Client: The target is HypA, an archaeal hydrogenase maturation factor. Where does this 74-residue minibinder sit on it?

Target: MHEWALAESVILAAVEAALKEKLKTITQITVQIGELQQIEKEIFLFALKELAKLQKPIIKKNAFLLKTEKSSLSCKSCGKSWKYNDMKKKFNKTESEAIHFIPEVVFVHARCPYCGSPDFEIQKGRGVVISSIKGVR

Starting binder: SKEKRKMIDYIKKFYKLGLRVKKAIGKNKRADRIIRKQKRIVKEAEKKTEKELIKAIRQMEDFVLQLFQILYFN

Backbone model:
Amino acid sequence: MHEWALAESVILAAVEAALKEKLKTITQITVQIGELQQIEKEIFLFALKELAKLQKPIIKKNAFLLKTEKSSLSCKSCGKSWKYNDMKKKFNKTESEAIHFIPEVVFVHARCPYCGSPDFEIQKGRGVVISSIKGVR
Amino acid sequence: SKEKRKMIDYIKKFYKLGLRVKKAIGKNKRADRIIRKQKRIVKEAEKKTEKELIKAIRQMEDFVLQLFQILYFN
């Protein structure tokens, strides 16, 4: 339920990039969504479309392509990696909702499944980024 | 409008989530203040334009984030 803040960030970044490239119309924005964000795509797309209506560079209503990137974590102590999906059953409902807003909540109680170290990091699949923008000058 | 109604529904959803997180926090003056701010936004939502509702949704999201910060990192 963090979709509106992320959608605003995407729109601002897309408009900035379009102005740099002197695009009059943005025809495609490809958005990579980290699995850890747990974004509800319907809500996110609604937010993107409402925010896009407010922009000076025209953003086509079908411009948004949403792609999910799987999340991975890596241990700084033993160097091994694992998938977020493999650990998410350890979180209660409140923790899972919190991770949607603050991915760092994964660090509160979780440990590396191989060596037990609390010293691990999110390697991939955190956040929302634009991977490409297409438009017409 | 249909979009305005959807935005008001999101604001109410964030308030309900805020109340659940506040319950998990327990006694906390900072959390109480945040819930009062959320309640005020809900009360005023019907009078807002769509542009103002987008800003209100963003405020409600940020308040939920602050409540989770209190719960897990305070």
């Amino acid at each position: 339920m963090h979709e509106w803040a992320l959608a605003e960030s995407v729109i601002l970044a897309a408009v900035e990039a379009a102005l740099k490239e002197k695009l009059k119309t943005i025809t495609q924005i490809t958005v990579q969504i980290g699995e850890l964000q747990q974004i509800e795509k319907e809500i996110f797309l609604f937010a993107l479309k409402e925010l896009a209506k407010l922009q000076k560079p025209i953003i086509k209503k079908n411009a948004f392509l949403l792609k999910t990137e799987k999340s991975s974590l890596s241990c700084k102590s033993c160097g091994k990696s694992w998938k977020y999906n493999d650990m998410k059953k350890k979180f209660n409902k409140t923790e899972s909702e919190a991770i949607h807003f603050i991915p760092e909540v994964v660090f509160v109680h979780a440990r590396c499944p191989y060596c037990g170290s609390p010293d691990f990091e999110i390697q991939k699949g955190r956040g929302v980024v634009i991977s490409s923008i297409k438009g017409v000058r | 409008s249909k979009e305005k109604r959807k935005m008001i529904d999101y604001i109410k959803k964030f308030y309900k989530l805020g109340l659940r997180v506040k319950k998990a926090i327990g006694k906390n003056k900072r959390a109480d203040r945040i819930i009062r701010k959320q309640k005020r936004i809900v009360k005023e939502a019907e009078k807002k334009t769509e542009k103002e509702l987008i800003k209100a949704i963003r405020q409600m999201e940020d308040f939920v984030l602050q409540l989770f910060q209190i719960l897990y990192f305070n």

Consultant: The binder's first and third helices cover the target's N-terminus around W4, a helix carrying F46 and E50, and a largely hydrophobic patch around F101. All structures and outcomes here are computed predictions rather than measurements, and real binding may differ.

Client: What happens with K6I and F68Y together?

Consultant: That mutant ranks worse than the start. Binder K6 originally lies against target F46, and binder F68 against target E97, A98 and F101. The edits remove a charge and add a hydroxyl, but the mutant has no reliable placement, and neither edit can be singled out.

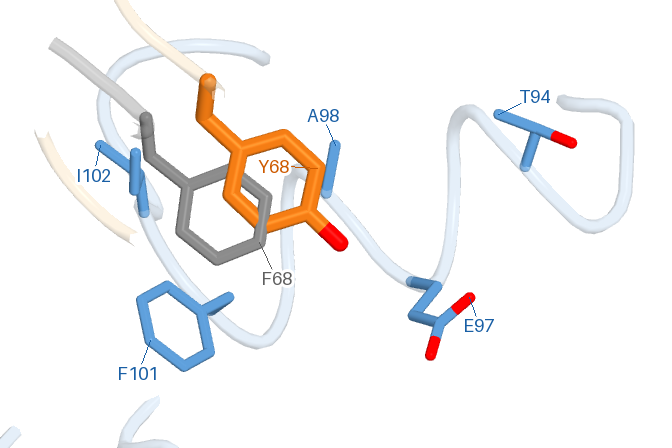
F68Y near target E97, A98 and F101, with the old side chain gray, the new one orange and target residues blue. Here and below, any dashes link polar atoms that lie close in one sampled model; the description keeps to bonds found in a majority of the models.

Client: And E61V?

Consultant: It ranks far worse. Binder E61 touches target H2 and W4 and hydrogen-bonds to the backbone of target E3, W4 and A5. A carboxylate suits the exposed NH groups at the start of a helix. Valine cannot accept those bonds, which probably explains why no convincing complex emerges.

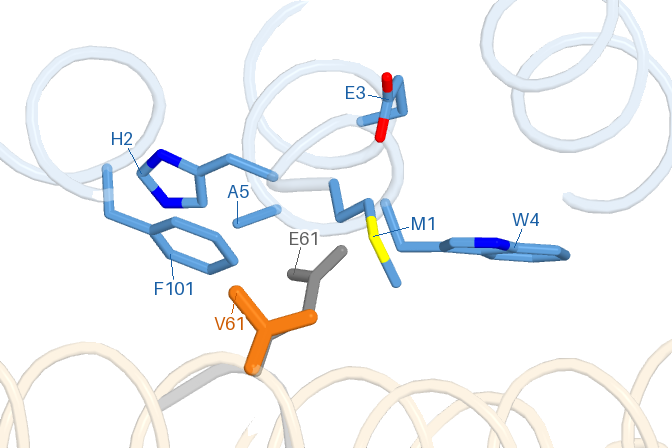
E61V laid onto the earlier pose, beside target H2, E3, W4 and A5.

Client: How about M7K with F68L?

Consultant: The pair underperforms badly in silico, and its position on the target is uncertain. Binder M7, which rests against target E50, becomes charged, while the aromatic ring beside target F101 disappears. This mutant alone cannot tell us which matters more.

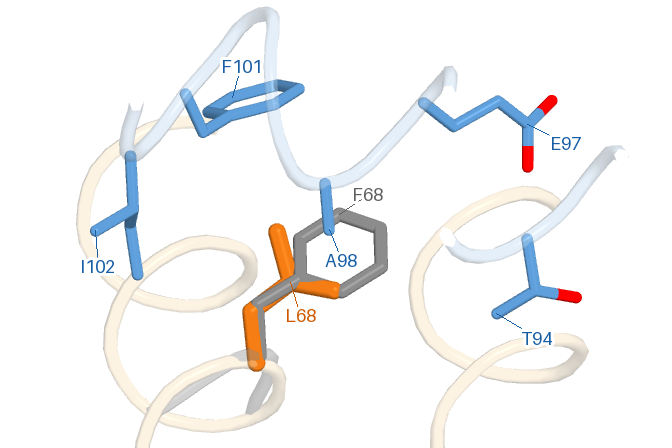
F68L overlaid on the earlier pose, near target E97, A98 and F101.

Client: What does I57V do?

Consultant: The ranking hardly moves. Valine is one carbon smaller but still meets target W4, as isoleucine does, so this hydrophobic contact seems to tolerate trimming. The start remains the best design so far.

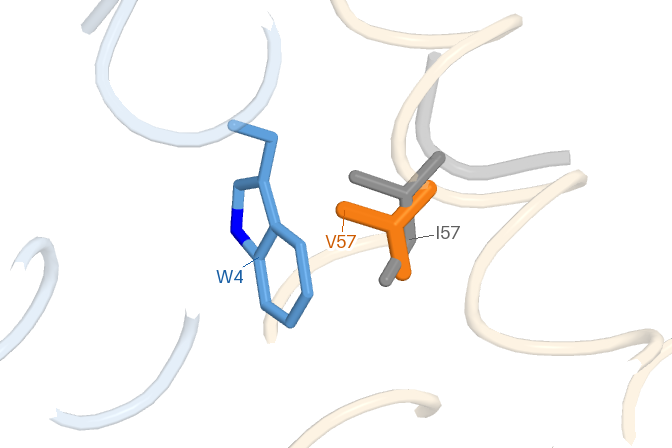
I57V beside target W4.

Client: And K6W with F14Y?

Consultant: They rank about level with the start and are not kept. Tryptophan takes over lysine's contact with target F46. Tyrosine keeps phenylalanine's contact with target F101 but exchanges the one with M1 for a hydrogen bond to target E3. Binder Y10 also leaves target F46, so gains and losses may cancel.

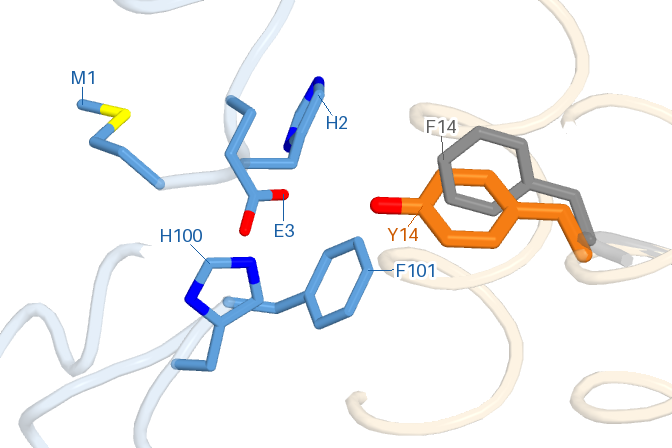
F14Y among target M1, E3 and F101.

Client: What about F14W with E61R?

Consultant: This mutant ranks far worse, with no dependable pose. A bulkier ring replaces the one touching target M1 and F101, and a positive side chain replaces the glutamate bonded to the target's backbone. Arginine is a poor partner for NH groups, though either edit could contribute.

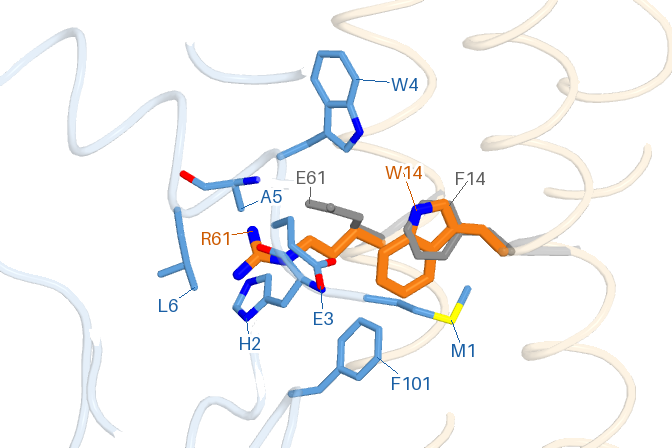
E61R and F14W laid onto the earlier pose, with target M1 through L6 and F101.

Client: How does F68L fare by itself?

Consultant: It ranks about the same and is not adopted. Leucine retains target A98 and F101 while giving up E97, so the ring appears dispensable. That points to M7K, alone or in combination, as the trouble in the earlier pair.

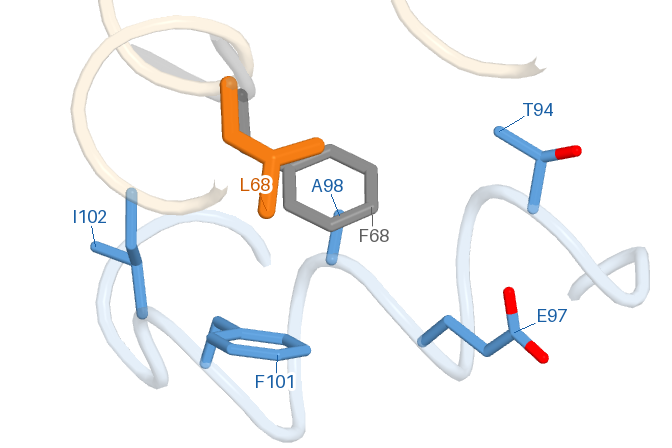
F68L next to target E97, A98 and F101.

Client: And Y72S?

Consultant: It underperforms the start in silico. Binder Y72 lies across target E95, A98 and V105 and hydrogen-bonds to the E95 backbone. Serine is probably too short to cover that surface, although the mutant's placement is too uncertain to show its contacts.

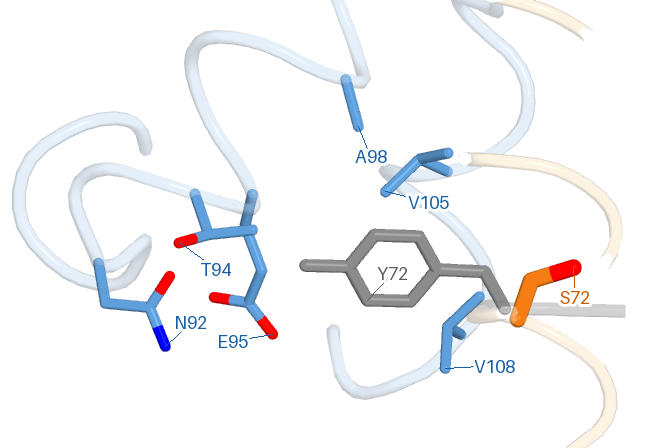
Y72S overlaid on the earlier pose, near target E95, A98 and V105.

Client: What comes of R30K?

Consultant: It ranks better and becomes the best design so far, so K30 carries forward. The position is in the binder's second helix, where neither arginine nor lysine makes lasting contact with the target. The contacts do not explain the gain.

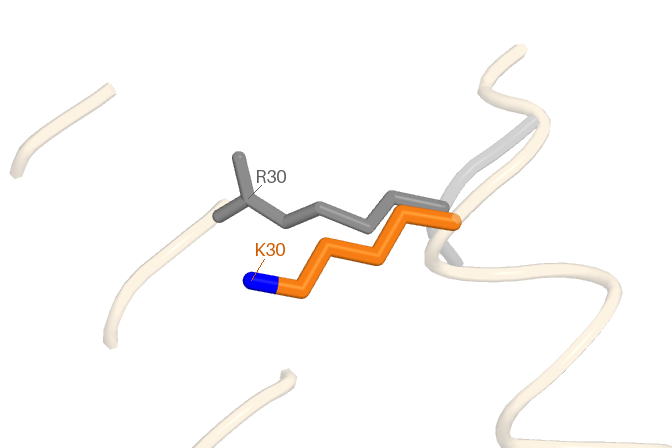
R30K, with no target residue close enough to draw.

Client: On that background, what does F14N do?

Consultant: It ranks far worse. In the best design so far, binder F14 leans on target F101. A small polar amide cannot reproduce that aromatic contact, and this mutant finds no reliable pose.

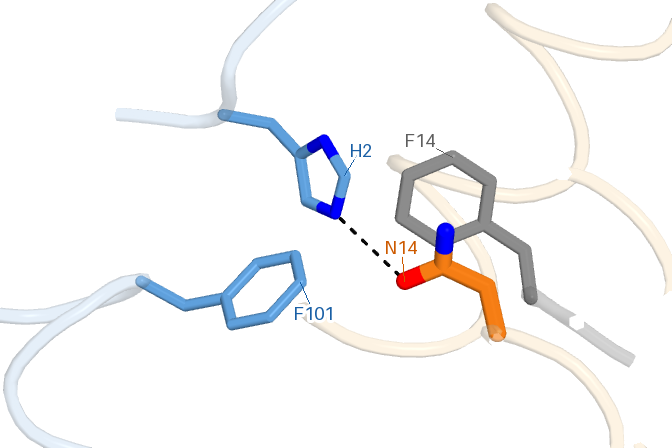
F14N with target H2 and F101.

Client: And K6M together with F14N?

Consultant: That pair outperforms the best design so far by a wide margin in silico, and both edits carry forward. Binder M6 keeps lysine's contact with target F46, now without a charge. Binder N14 leaves target F101 for M1, touching it and hydrogen-bonding to its backbone. Binder Y10 gains the same two interactions with M1, and binder M7 reaches target W4. Since F14N alone does so poorly, the asparagine seems to depend on M6. Without a mutant carrying only K6M, the credit cannot be divided.

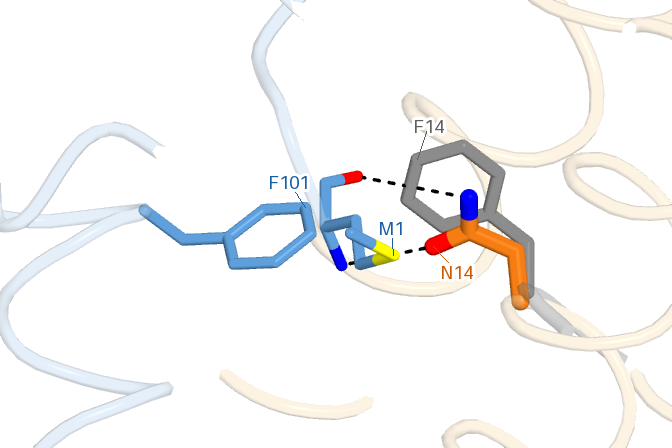
F14N with target M1 and F101.

Client: What about E61H with V64N?

Consultant: They rank far worse than the new best design so far. Binder H61 touches target F101 in place of glutamate's backbone bonds at the N-terminal helix. Binder N64 still meets F101, but offers that ring a polar group where valine was hydrophobic. Binder M7 also loses target W4 and E50, suggesting a wider rearrangement.

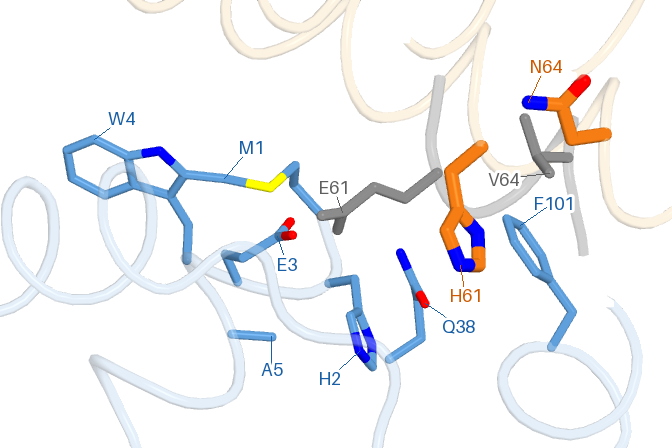
E61H and V64N near target M1 through A5 and F101.

Client: How does L17Y do?

Consultant: It ranks worse. Binder L17 touches target E97 and F101, whereas tyrosine keeps only E97. Binder Y10 and N14 lose backbone bonds to target H2 and M1, respectively. The larger ring may disturb that network more than a new salt bridge, from binder K13 to target E40, can repay.

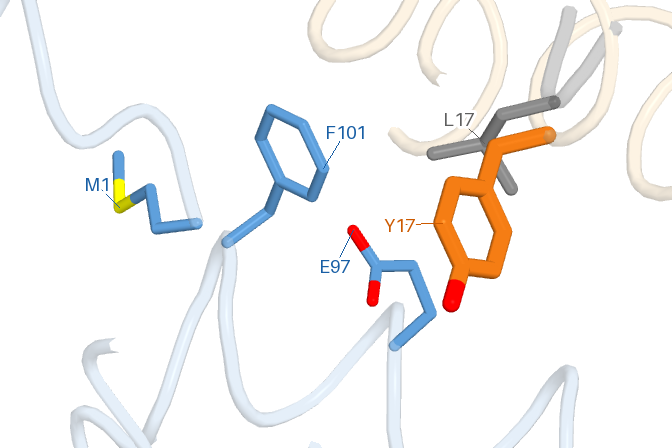
L17Y beside target M1, E97 and F101.

Client: And Y10I with I57L?

Consultant: The mutant underperforms heavily in silico. Binder Y10 nestles against target M1, W4 and I43 and hydrogen-bonds to the backbone of M1 through E3, while binder I57 touches W4. Neither replacement holds a lasting contact. Losing tyrosine's ring and hydroxyl is a plausible cause, but leucine's different branching may matter too.

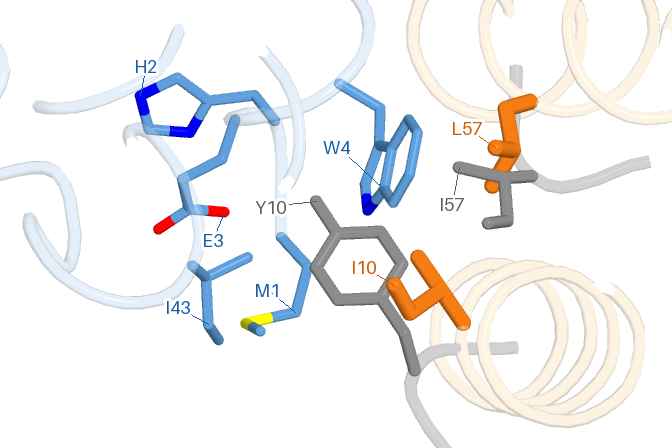
Y10I and I57L around target M1, W4 and I43.

Client: What happens with E61I and F68N?

Consultant: They rank far worse, leaving no trustworthy pose. Isoleucine cannot accept glutamate's hydrogen bonds from the target backbone, and asparagine removes hydrophobic cover from target A98 and F101. Both losses could count.

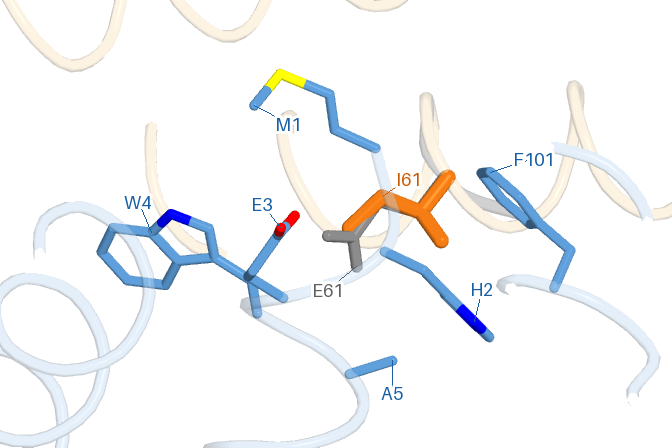
E61I laid onto the earlier pose, beside target E3, W4 and A5.

Client: And N14L with Q59K?

Consultant: This pair ranks worse. Leucine still touches target M1 but lacks asparagine's bond to its backbone, and binder Y10 loses its backbone bonds to target H2 and E3. Binder position 59 has no persistent target contact either way. That makes N14L the likelier cause, without isolating it.

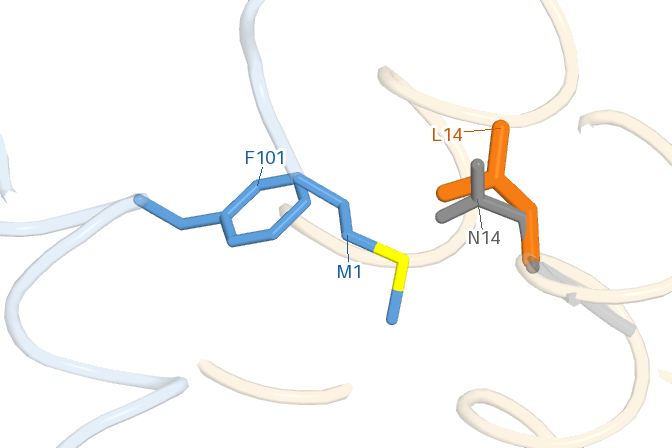
N14L near target M1 and F101.

Client: What about E3V with Y72I?

Consultant: It ranks far worse, and the binder cannot be placed reliably. Valine removes binder E3's negative charge near target E50, which might seem helpful. However, binder Y72 covers target A98, V105 and H109 and hydrogen-bonds to H109, and isoleucine has neither its reach nor its hydroxyl. The two effects cannot be separated.

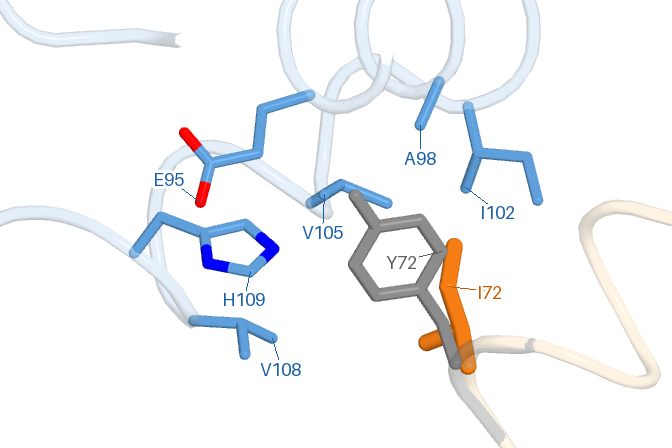
Y72I among target A98, V105 and H109.

Client: How do E3K and F73K fare?

Consultant: The ranking is essentially unchanged, and neither is kept. Binder K3 still touches target F46 and turns the like-charge pairing with target E50 into a salt bridge. Binder K73 gives up phenylalanine's contacts with target I102 and V105. These changes may offset each other, or both may matter little.

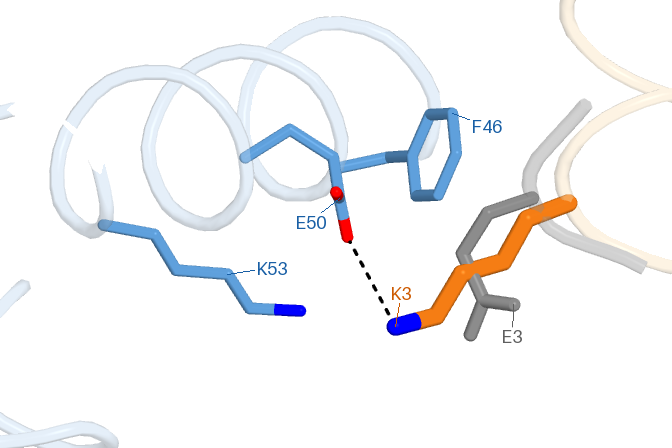
Binder E3K near target F46, E50 and K53.

Client: And R58K?

Consultant: It underperforms the best design so far in silico. Both side chains form a salt bridge with target E8, but only arginine also lies against target W4 and A5. Charge alone seems insufficient, perhaps because arginine's broad, flat end covers more surface.

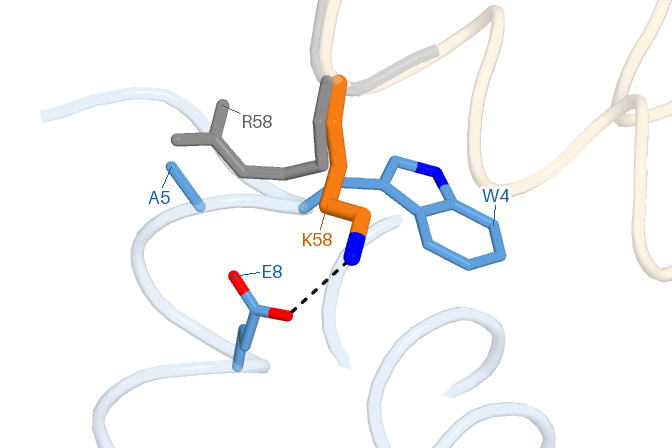
R58K beside target W4, A5 and E8.

Client: Which design is best overall?

Consultant: The one carrying K6M, F14N and R30K. It ranks far better than the start, and its interface is predicted with confidence.

Final binder: SKEKRMMIDYIKKNYKLGLRVKKAIGKNKKADRIIRKQKRIVKEAEKKTEKELIKAIRQMEDFVLQLFQILYFN

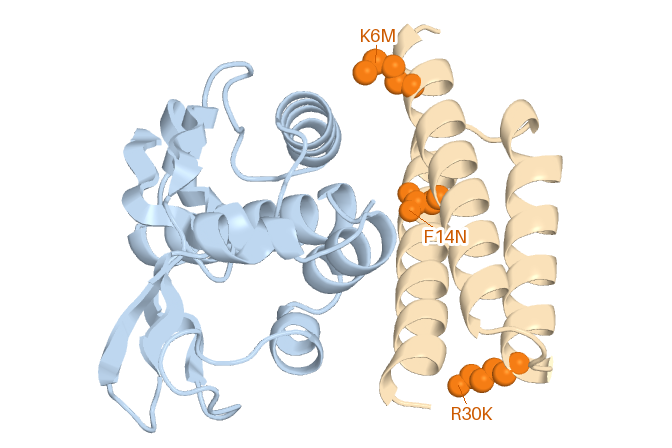
The final complex, with the target pale blue, the binder pale orange and the side chains changed by K6M, F14N and R30K as orange spheres.

Client: So what does this target want from a binder?

Consultant: The predictions favor hydrogen-bonding partners for its N-terminal backbone: glutamate at binder position 61, tyrosine at 10, and asparagine at 14 when methionine at 6 accompanies it. Around target W4, they favor hydrophobic side chains at binder positions 7, 54 and 57, plus arginine at 58, which also pairs with target E8. Across the target patch from A98 to H109, they favor leucine at binder position 17, hydrophobic residues at 64, 65 and 68, and tyrosine at 72. Some of this rests on paired edits, and positions 54 and 65 on contacts alone.

Valine at 57 and leucine at 68 are each tolerated in the starting design. The predictions argue most consistently against replacing binder E61, since every mutant lacking it ranks far worse. They also disfavor serine at 72, tyrosine at 17 and lysine at 58. Finally, avoid judging an edit apart from its neighbors: F14N ranks far worse alone, yet belongs to the best design.